# Fitting a helix to the sheet of an FDX-ACB domain

An exposed β-sheet poses an awkward chemical problem: its nonpolar side chains lie among charged ones, so a binder must cover the former without stripping water from the latter and leaving them unpaired. The FDX-ACB domain of the phenylalanine–tRNA ligase beta subunit from *Mycobacterium bovis* presents such a surface, with phenylalanines and alanines set among aspartates and arginine.

Target sequence: SPYPAVFQDVSLVVAADIPAQAVADAVRAGAGDLLEDIALFDVFTGPQIGEHRKSLTFALRFRAPDRTLTEDDASAARDAAVQSAAERVGAVLR

Starting minibinder, 69 residues: DEEEDYRSAEAAWERYVALRRFYSLLERGEGPSDEEITALIRYFGEAEERGELTPEELREFNALLARLQ

Structure prediction before any mutation:
Amino acid sequence: SPYPAVFQDVSLVVAADIPAQAVADAVRAGAGDLLEDIALFDVFTGPQIGEHRKSLTFALRFRAPDRTLTEDDASAARDAAVQSAAERVGAVLR
Amino acid sequence: DEEEDYRSAEAAWERYVALRRFYSLLERGEGPSDEEITALIRYFGEAEERGELTPEELREFNALLARLQ
Repeated sequence: SPYPAVFQDVSLVVAADIPAQAVADAVRAGAGDLLEDIALFDVFTGPQIGEHRKSLTFALRFRAPDRTLTEDDASAARDAAVQSAAERVGAVLR
Repeated sequence: DEEEDYRSAEAAWERYVALRRFYSLLERGEGPSDEEITALIRYFGEAEERGELTPEELREFNALLARLQ
């Protein structure tokens, strides 16, 4: 695609035993076709996250094949990804 | 032109992820290692030398350098 990408981050808290790949899969499923790539760049545990929980932070690359995305387009896809992660793996937006 | 656009977009994505990960490490108690700091500075410095950083990326890189002293 010759159109520029939009980059955004999302931080999700899940139970510690949920595999990171399962969270990424749920994000991808919710974000749909605009999500071109996803990268996990931080895994954090600590008192502020809570026992038996972890925070996963993903970078998201959005792109459309036929137009330039706005930030609102990317945010809507990210919101759908968050909803999918909540439904599928119990993720909570941090 | 299309291949160059693709490679440029991939490079920008890689720089974005690298920078976001580095800021994450700065916020942790341990912080990034000397090797990680050196690698990041070299990576962005080479891109800067080739004129490949956007104005925003250059501003972020300079801000990062200031934080690292």

All structures and binding changes come from a model's predictions of each variant's interface, not from measurement. Each mutant is made from, and compared with, the best design so far, called the template.

At the start, the binder meets the target through helix 1. Its W13, Y16, V17, R21 and S24 lie against the sheet, while E10, R20 and R28 form salt bridges with target R61, D9 and D42, respectively.

## The middle of helix 1

The first mutant is Y16R/A18G/S24M, all in helix 1. Y16 rests on target F7 and A59 and hydrogen-bonds to D9, S24 touches target D42, and A18 has no lasting contact. Provided these mutations are present, the binder's hold is predicted to loosen greatly. No reliable docking emerges. Placing a charge on a nonpolar patch and a flexible glycine in a helix could both contribute.

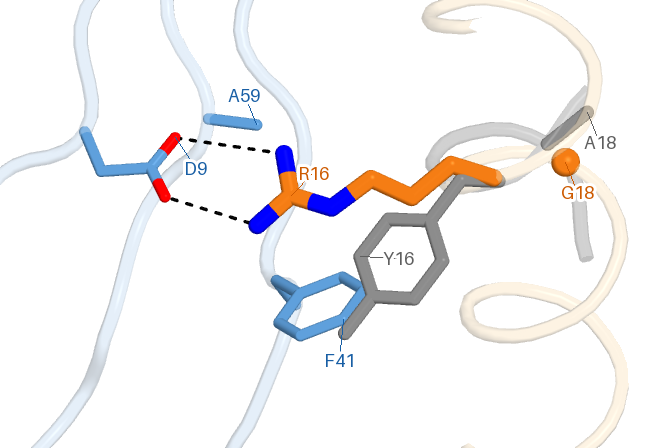
Y16R and A18G near target D9, F41 and A59, with the old binder laid onto the new pose; old side chains are gray, new ones orange and target residues blue. Dashes in these pictures mark polar contacts in a single prediction; some don't hold up in repeat predictions, and the text doesn't count them.

Y16L changes the same tyrosine alone, and this mutant is predicted to bind less strongly than the template. Leucine keeps target F7 but loses A59 and the bond to D9. Elsewhere, binder W13 gains target A39 and binder R21 leaves target F41. Hydrophobicity alone apparently cannot replace the reach of the tyrosine.

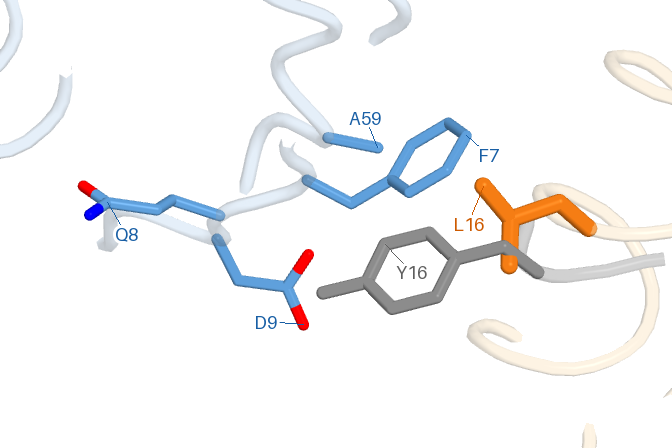
Y16L with target F7, Q8, D9 and A59.

Y16R/V17R/E48D alters the tyrosine, its neighbour V17, which sits on target A39, and the noncontacting E48 of helix 2. With these in place, modelled binding is far weaker than for the template. The binder has no dependable placement, plausibly because two long cations suit the target's alanine-rich patch poorly.

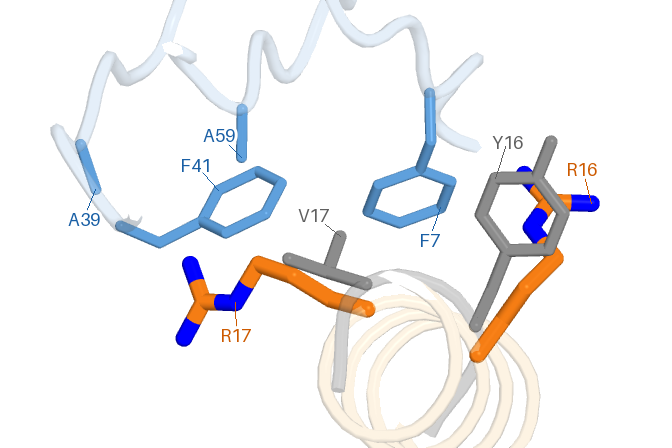
Y16R and V17R with target F7, A39, F41 and A59, the old binder overlaid on the new pose.

## Position 24 and the outer helices

S24F replaces the small serine beside target D42. For predicted binding, the mutation is beneficial, and this mutant becomes the template. F24 keeps target D42 and also reaches F41 and T57, so the ring probably buries surface that serine leaves uncovered.

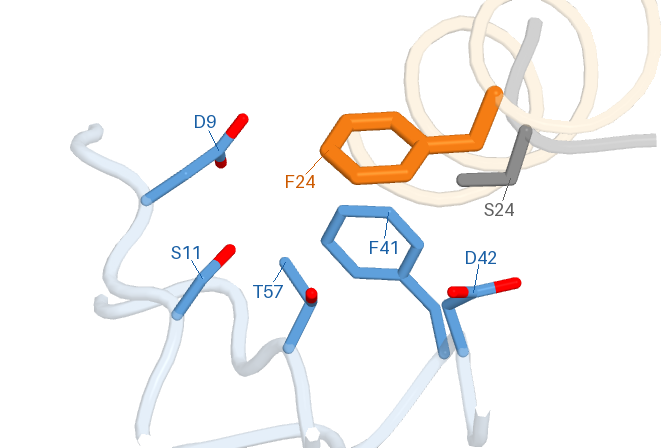
S24F with target D9, S11, F41, D42 and T57.

I37L/L58A/N62D changes three residues in binder helices 2 and 3, none in steady contact with the target. The computed result is that binding deteriorates. The new residues also stay off the interface, but binder W13 loses target I38, and binder E10 approaches the like-charged target E36. A small shift in how helix 1 sits may be responsible.

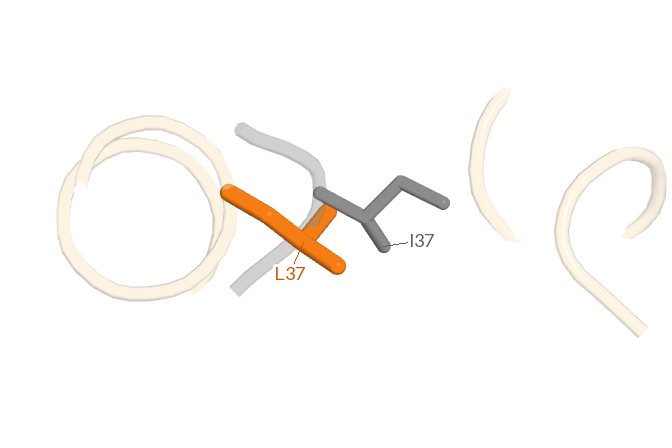
I37L in the binder, with no target residue close enough to draw.

## The side chains around target F7

Y16R/V17I/E48D revisits Y16, which in this template touches target F7 and A59 without the hydrogen bond. V17 grazes target A39, F41 and A59, and E48 has no partner on the target. When these mutations are introduced, the predicted complex is much weaker. Its geometry is uncertain, but arginine, the least conservative change, is the likeliest cause.

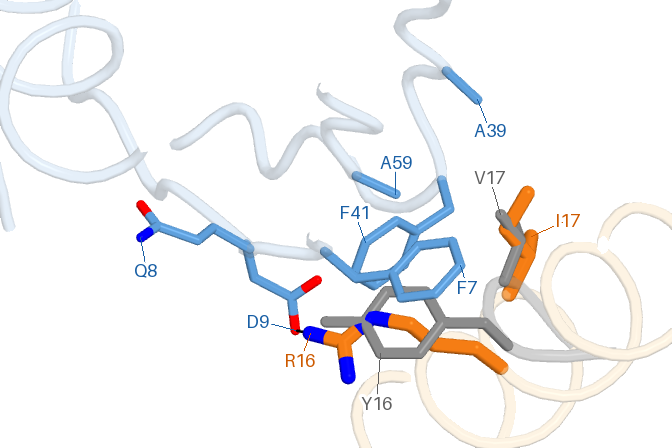
Y16R and V17I with target F7, D9, A39, F41 and A59.

W13R/F24E exchanges two rings for charges. W13 lies against target F7, D37, I38, A59, L60 and R61 and hydrogen-bonds to D37, while F24 covers target F41, D42 and T57. With both mutations present, the binder's grip is expected to slacken sharply. The model finds no convincing pose, consistent with losing nonpolar packing at two separate places.

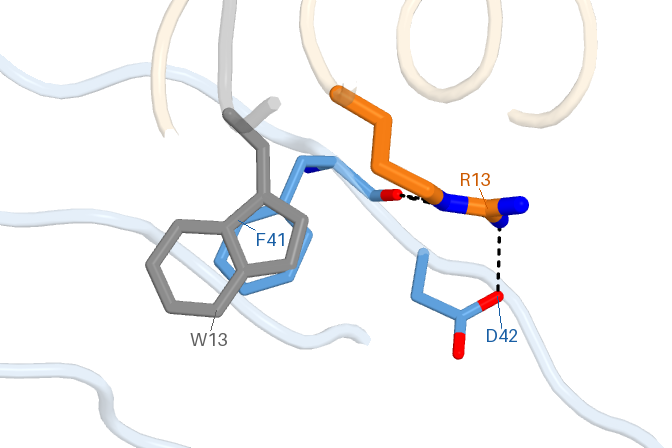
W13R with target F41 and D42, the old binder superposed on the new pose.

W13R/P32A/E35D removes the same tryptophan but keeps F24, and also alters a loop proline and a helix 2 glutamate that lack steady target contacts. This mutant is computed to bind far less strongly than the template. Its placement is again unreliable, suggesting that arginine cannot stand in for the broad indole, although the other mutations may contribute.

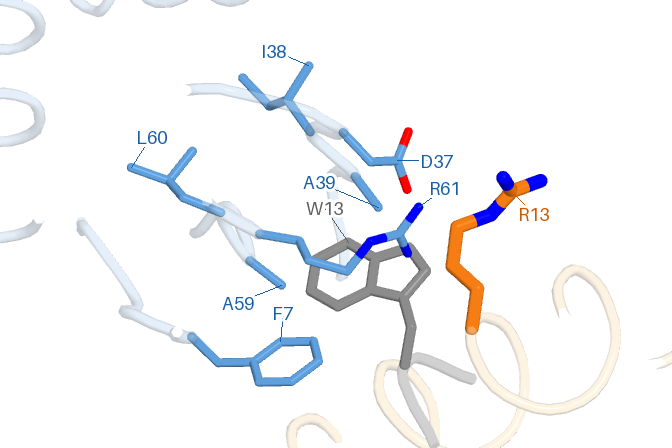
W13R with target F7, D37, I38, A39, A59, L60 and R61.

Y16R/N62D pairs replacement of the tyrosine on target F7 and A59 with a change outside the interface. With this pair in place, predicted binding is much weaker than for the template. R16 retains only target F7. Binder W13 adds target A39 and binder R21 bonds to the backbone of target F41, but these gains apparently do not compensate.

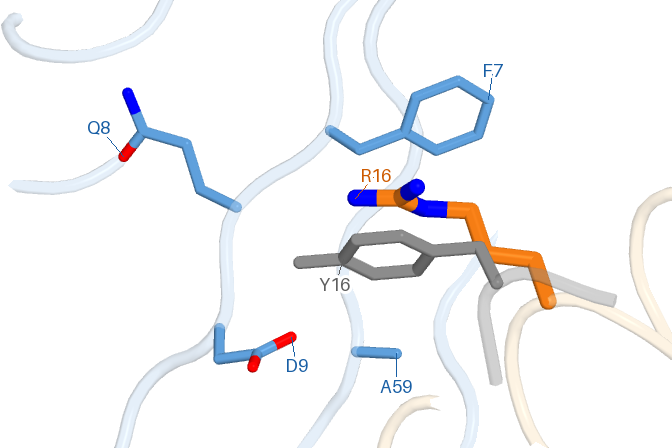
Y16R with target F7, Q8, D9 and A59.

## The approach to target F41 and the supporting helices

A12M/R21N changes two helix 1 residues: A12 brushes target F7, and R21 leans on target F41. The pair is detrimental to modelled binding. M12 now sits against target F7, N21 still touches target F41, and binder W13 gains target A39, so the contacts do not explain the loss. Asparagine's low helix propensity, or the removal of a positive charge near an acidic surface, may matter.

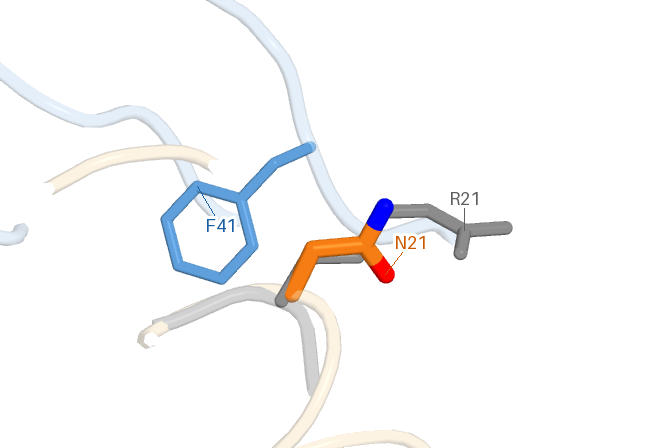
R21N with target F41.

V17I/A18G/L58R enlarges the valine that skims target A39, F41 and A59 and changes two noncontacting residues. The prediction here is that binding deteriorates. I17 settles on target F41 and A59, Y16 bonds to the backbone of target D9, and R21 gains polar contacts with target F41 and D42. However, W13 loses target I38 and F24 loses target D42. Glycine in helix 1 or arginine in place of a helix 3 leucine may unsettle the fold.

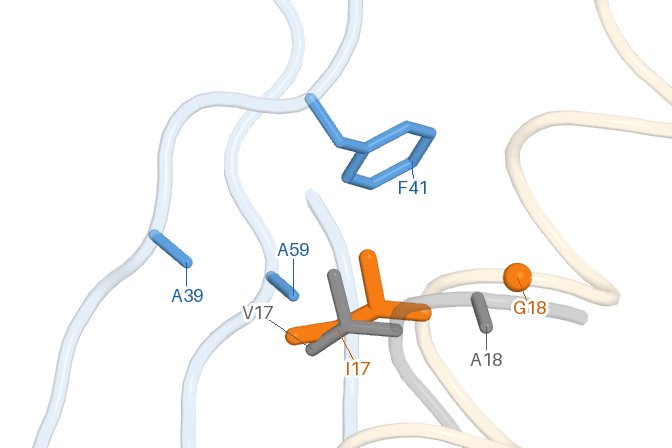
V17I and A18G with target A39, F41 and A59.

V17I/L58A makes the same change to that valine while shortening the noncontacting L58. When it is introduced, the modelled complex is slightly tighter, and both mutations pass into the template. I17 only skims the same three target residues, and binder R21 gains a hydrogen bond to the backbone of target F41. That bond may help, but neither mutation can be credited alone.

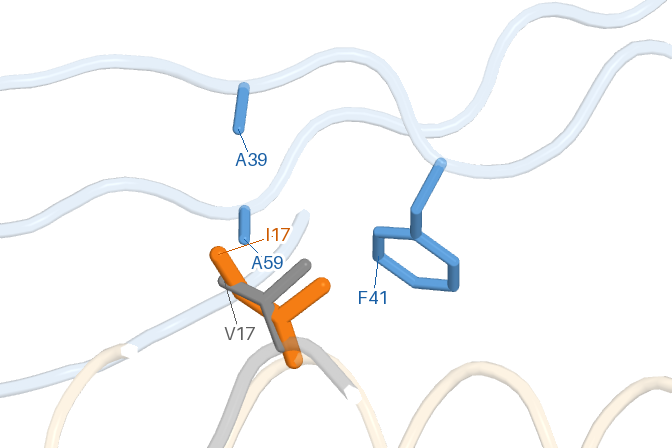
V17I with target A39, F41 and A59.

I37L/L40R/E57Q alters positions in binder helices 2 and 3 that have no regular target partner. Provided all three are present, the hold is predicted to tighten slightly, and this mutant becomes the template. The new side chains do not engage the target either, and the contacts offer no explanation for the gain.

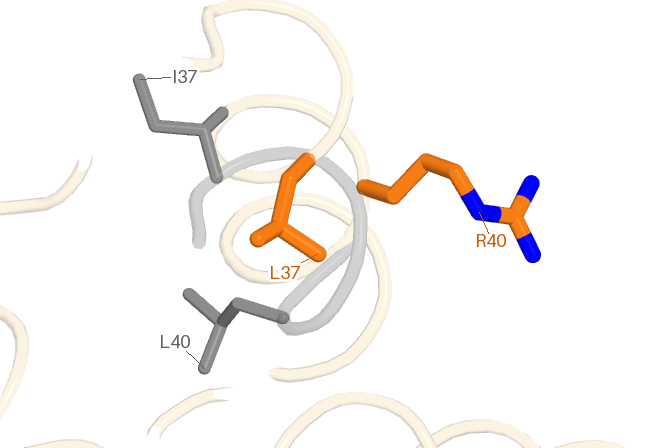
I37L and L40R, the old binder overlaid on the new pose, with no target residue near enough to draw.

## The binding face of helix 1

Y16V/R20T shortens Y16, now against target F7, Q8 and A59, and R20, which pairs with target D9 and touches F41. The mutant is expected to bind far less strongly than the template. No trustworthy pose results; the short, β-branched replacements probably sacrifice both packing and charge pairing.

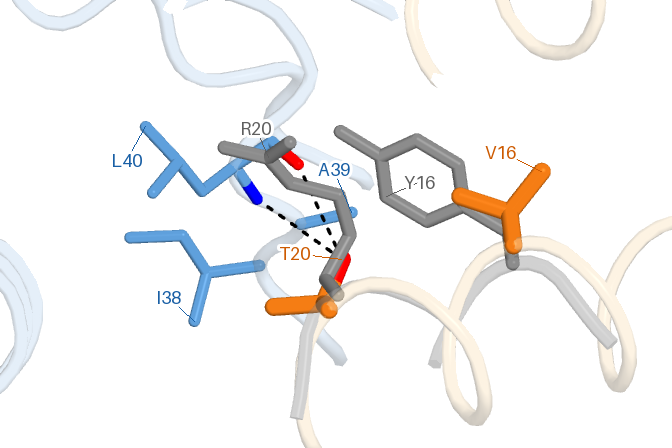
R20T and Y16V with target I38, A39 and L40, the old binder laid onto the new pose.

A12V/Y16D changes two binder residues beside target F7, the alanine only just reaching it. With these in place, computed binding is far weaker than for the template. The docking is unresolved, but aspartate would plausibly cover little of target F7 and be repelled by target D9.

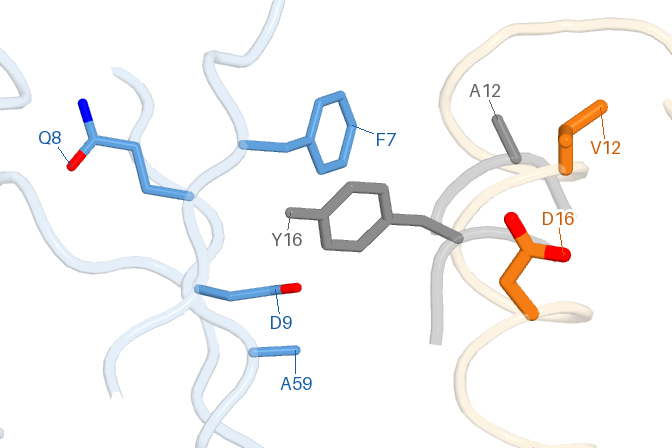
Y16D and A12V with target F7, Q8, D9 and A59.

W13Y/I17W/F24K replaces the tryptophan bonded to target D37, the isoleucine now resting on target A39, and the phenylalanine over target F41. For predicted binding, the combination is severely detrimental. No clear binding mode remains. A smaller ring at 13, crowding at 17 and a charge at 24 could each contribute.

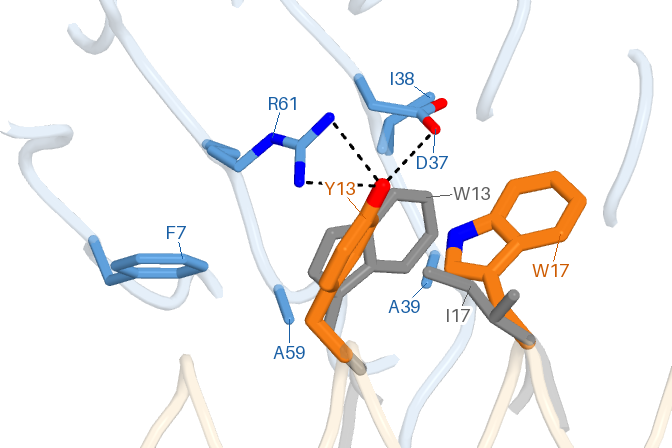
W13Y and I17W with target F7, D37, A39, A59 and R61, the old binder superposed on the new pose.

W13R/F24E returns on the current template, where W13 still contacts target F7, D37, A59, L60 and R61, and F24 keeps its three partners. In the model, binding deteriorates steeply. The binder again lacks a credible placement, so the intervening mutations apparently cannot make up for these two rings.

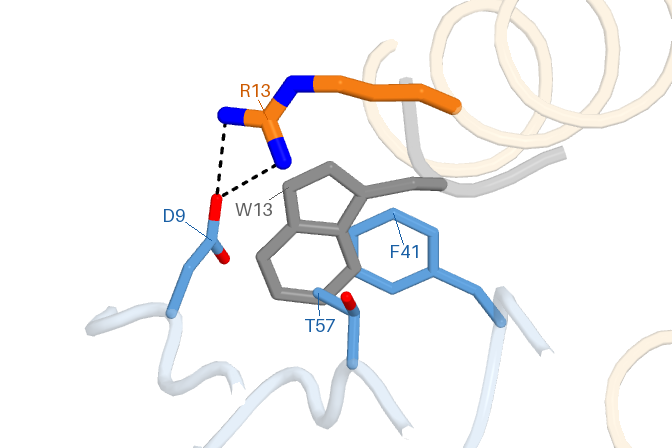
W13R with target D9, F41 and T57, the old binder overlaid on the new pose.

E10Y/I17S replaces the glutamate paired with target R61 and the isoleucine on target A39. When both are introduced, the predicted complex is much weaker. Its arrangement is too uncertain to read, and the cause could be the missing salt bridge, a small polar residue over nonpolar surface, or both.

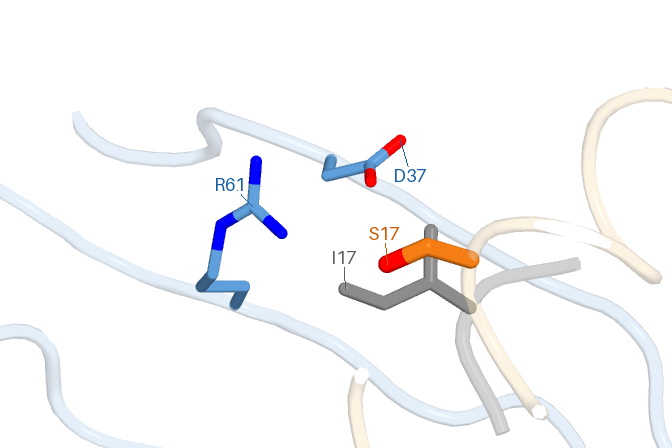
I17S with target D37 and R61, the old binder laid onto the new pose.

Y16R alone replaces the tyrosine on target F7, Q8 and A59. With this mutation present, the hold is predicted to loosen greatly. R16 keeps target F7 and forms a salt bridge with D9, but loses Q8 and A59. Binder R21 also pairs with target D42, while binder E10 nears the like-charged target E36. The new ion pairs seem a poor exchange for the ring, and Y16R may account for much of the loss in the earlier mutants that carry it.

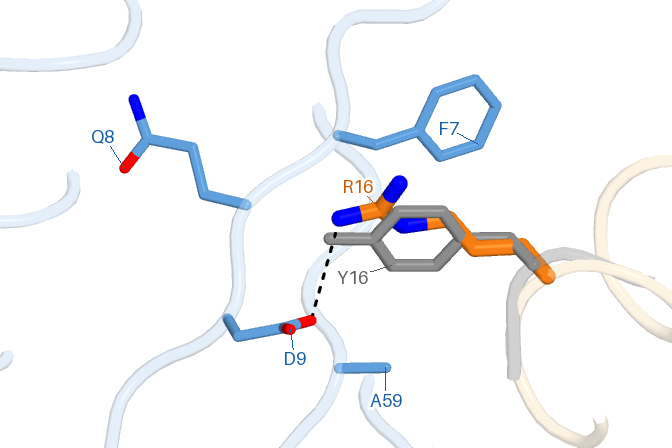
Y16R with target F7, Q8, D9 and A59.

## The interface as a whole

The best design carries V17I/S24F/I37L/L40R/E57Q/L58A. It is predicted to bind far better than the starting design, with moderate confidence in the modelled interface.

Final sequence: DEEEDYRSAEAAWERYIALRRFYFLLERGEGPSDEELTARIRYFGEAEERGELTPEQAREFNALLARLQ

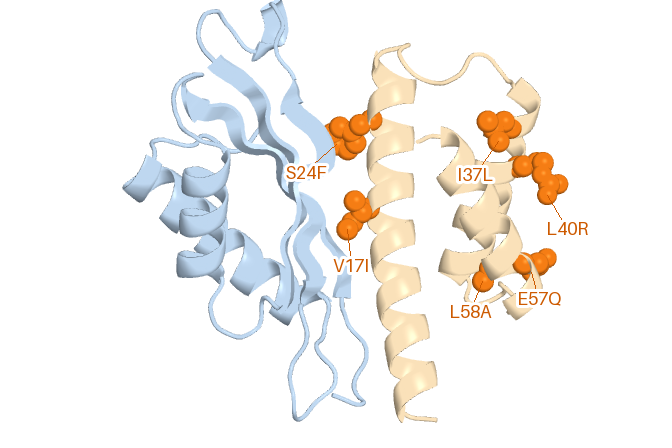
The final complex, with the target pale blue, the binder pale orange and side chains that differ from the start as orange spheres.

The predictions favor a row of three aromatic side chains along binder helix 1: tryptophan at 13 against target F7, D37 and R61, tyrosine at 16 over target F7 and A59, and phenylalanine at 24 over target F41 and T57. Single mutations support the choices at 16 and 24, whereas the case for W13 rests on its broad contacts and on combined mutations. Between the rings, position 17 appears to suit a medium aliphatic residue, valine or isoleucine, facing target A39.

The favored designs also keep the charged border, with binder E10, R20 and R28 opposite target R61, D9 and D42, and binder R21 against target F41, although none of these is tested alone. The predictions argue against putting charges at the aromatic positions, even where a salt bridge can form, and against shortening Y16. More tentatively, they disfavor glycine at binder position 18 and aspartate at 62, which appear only in combinations with weaker predicted binding.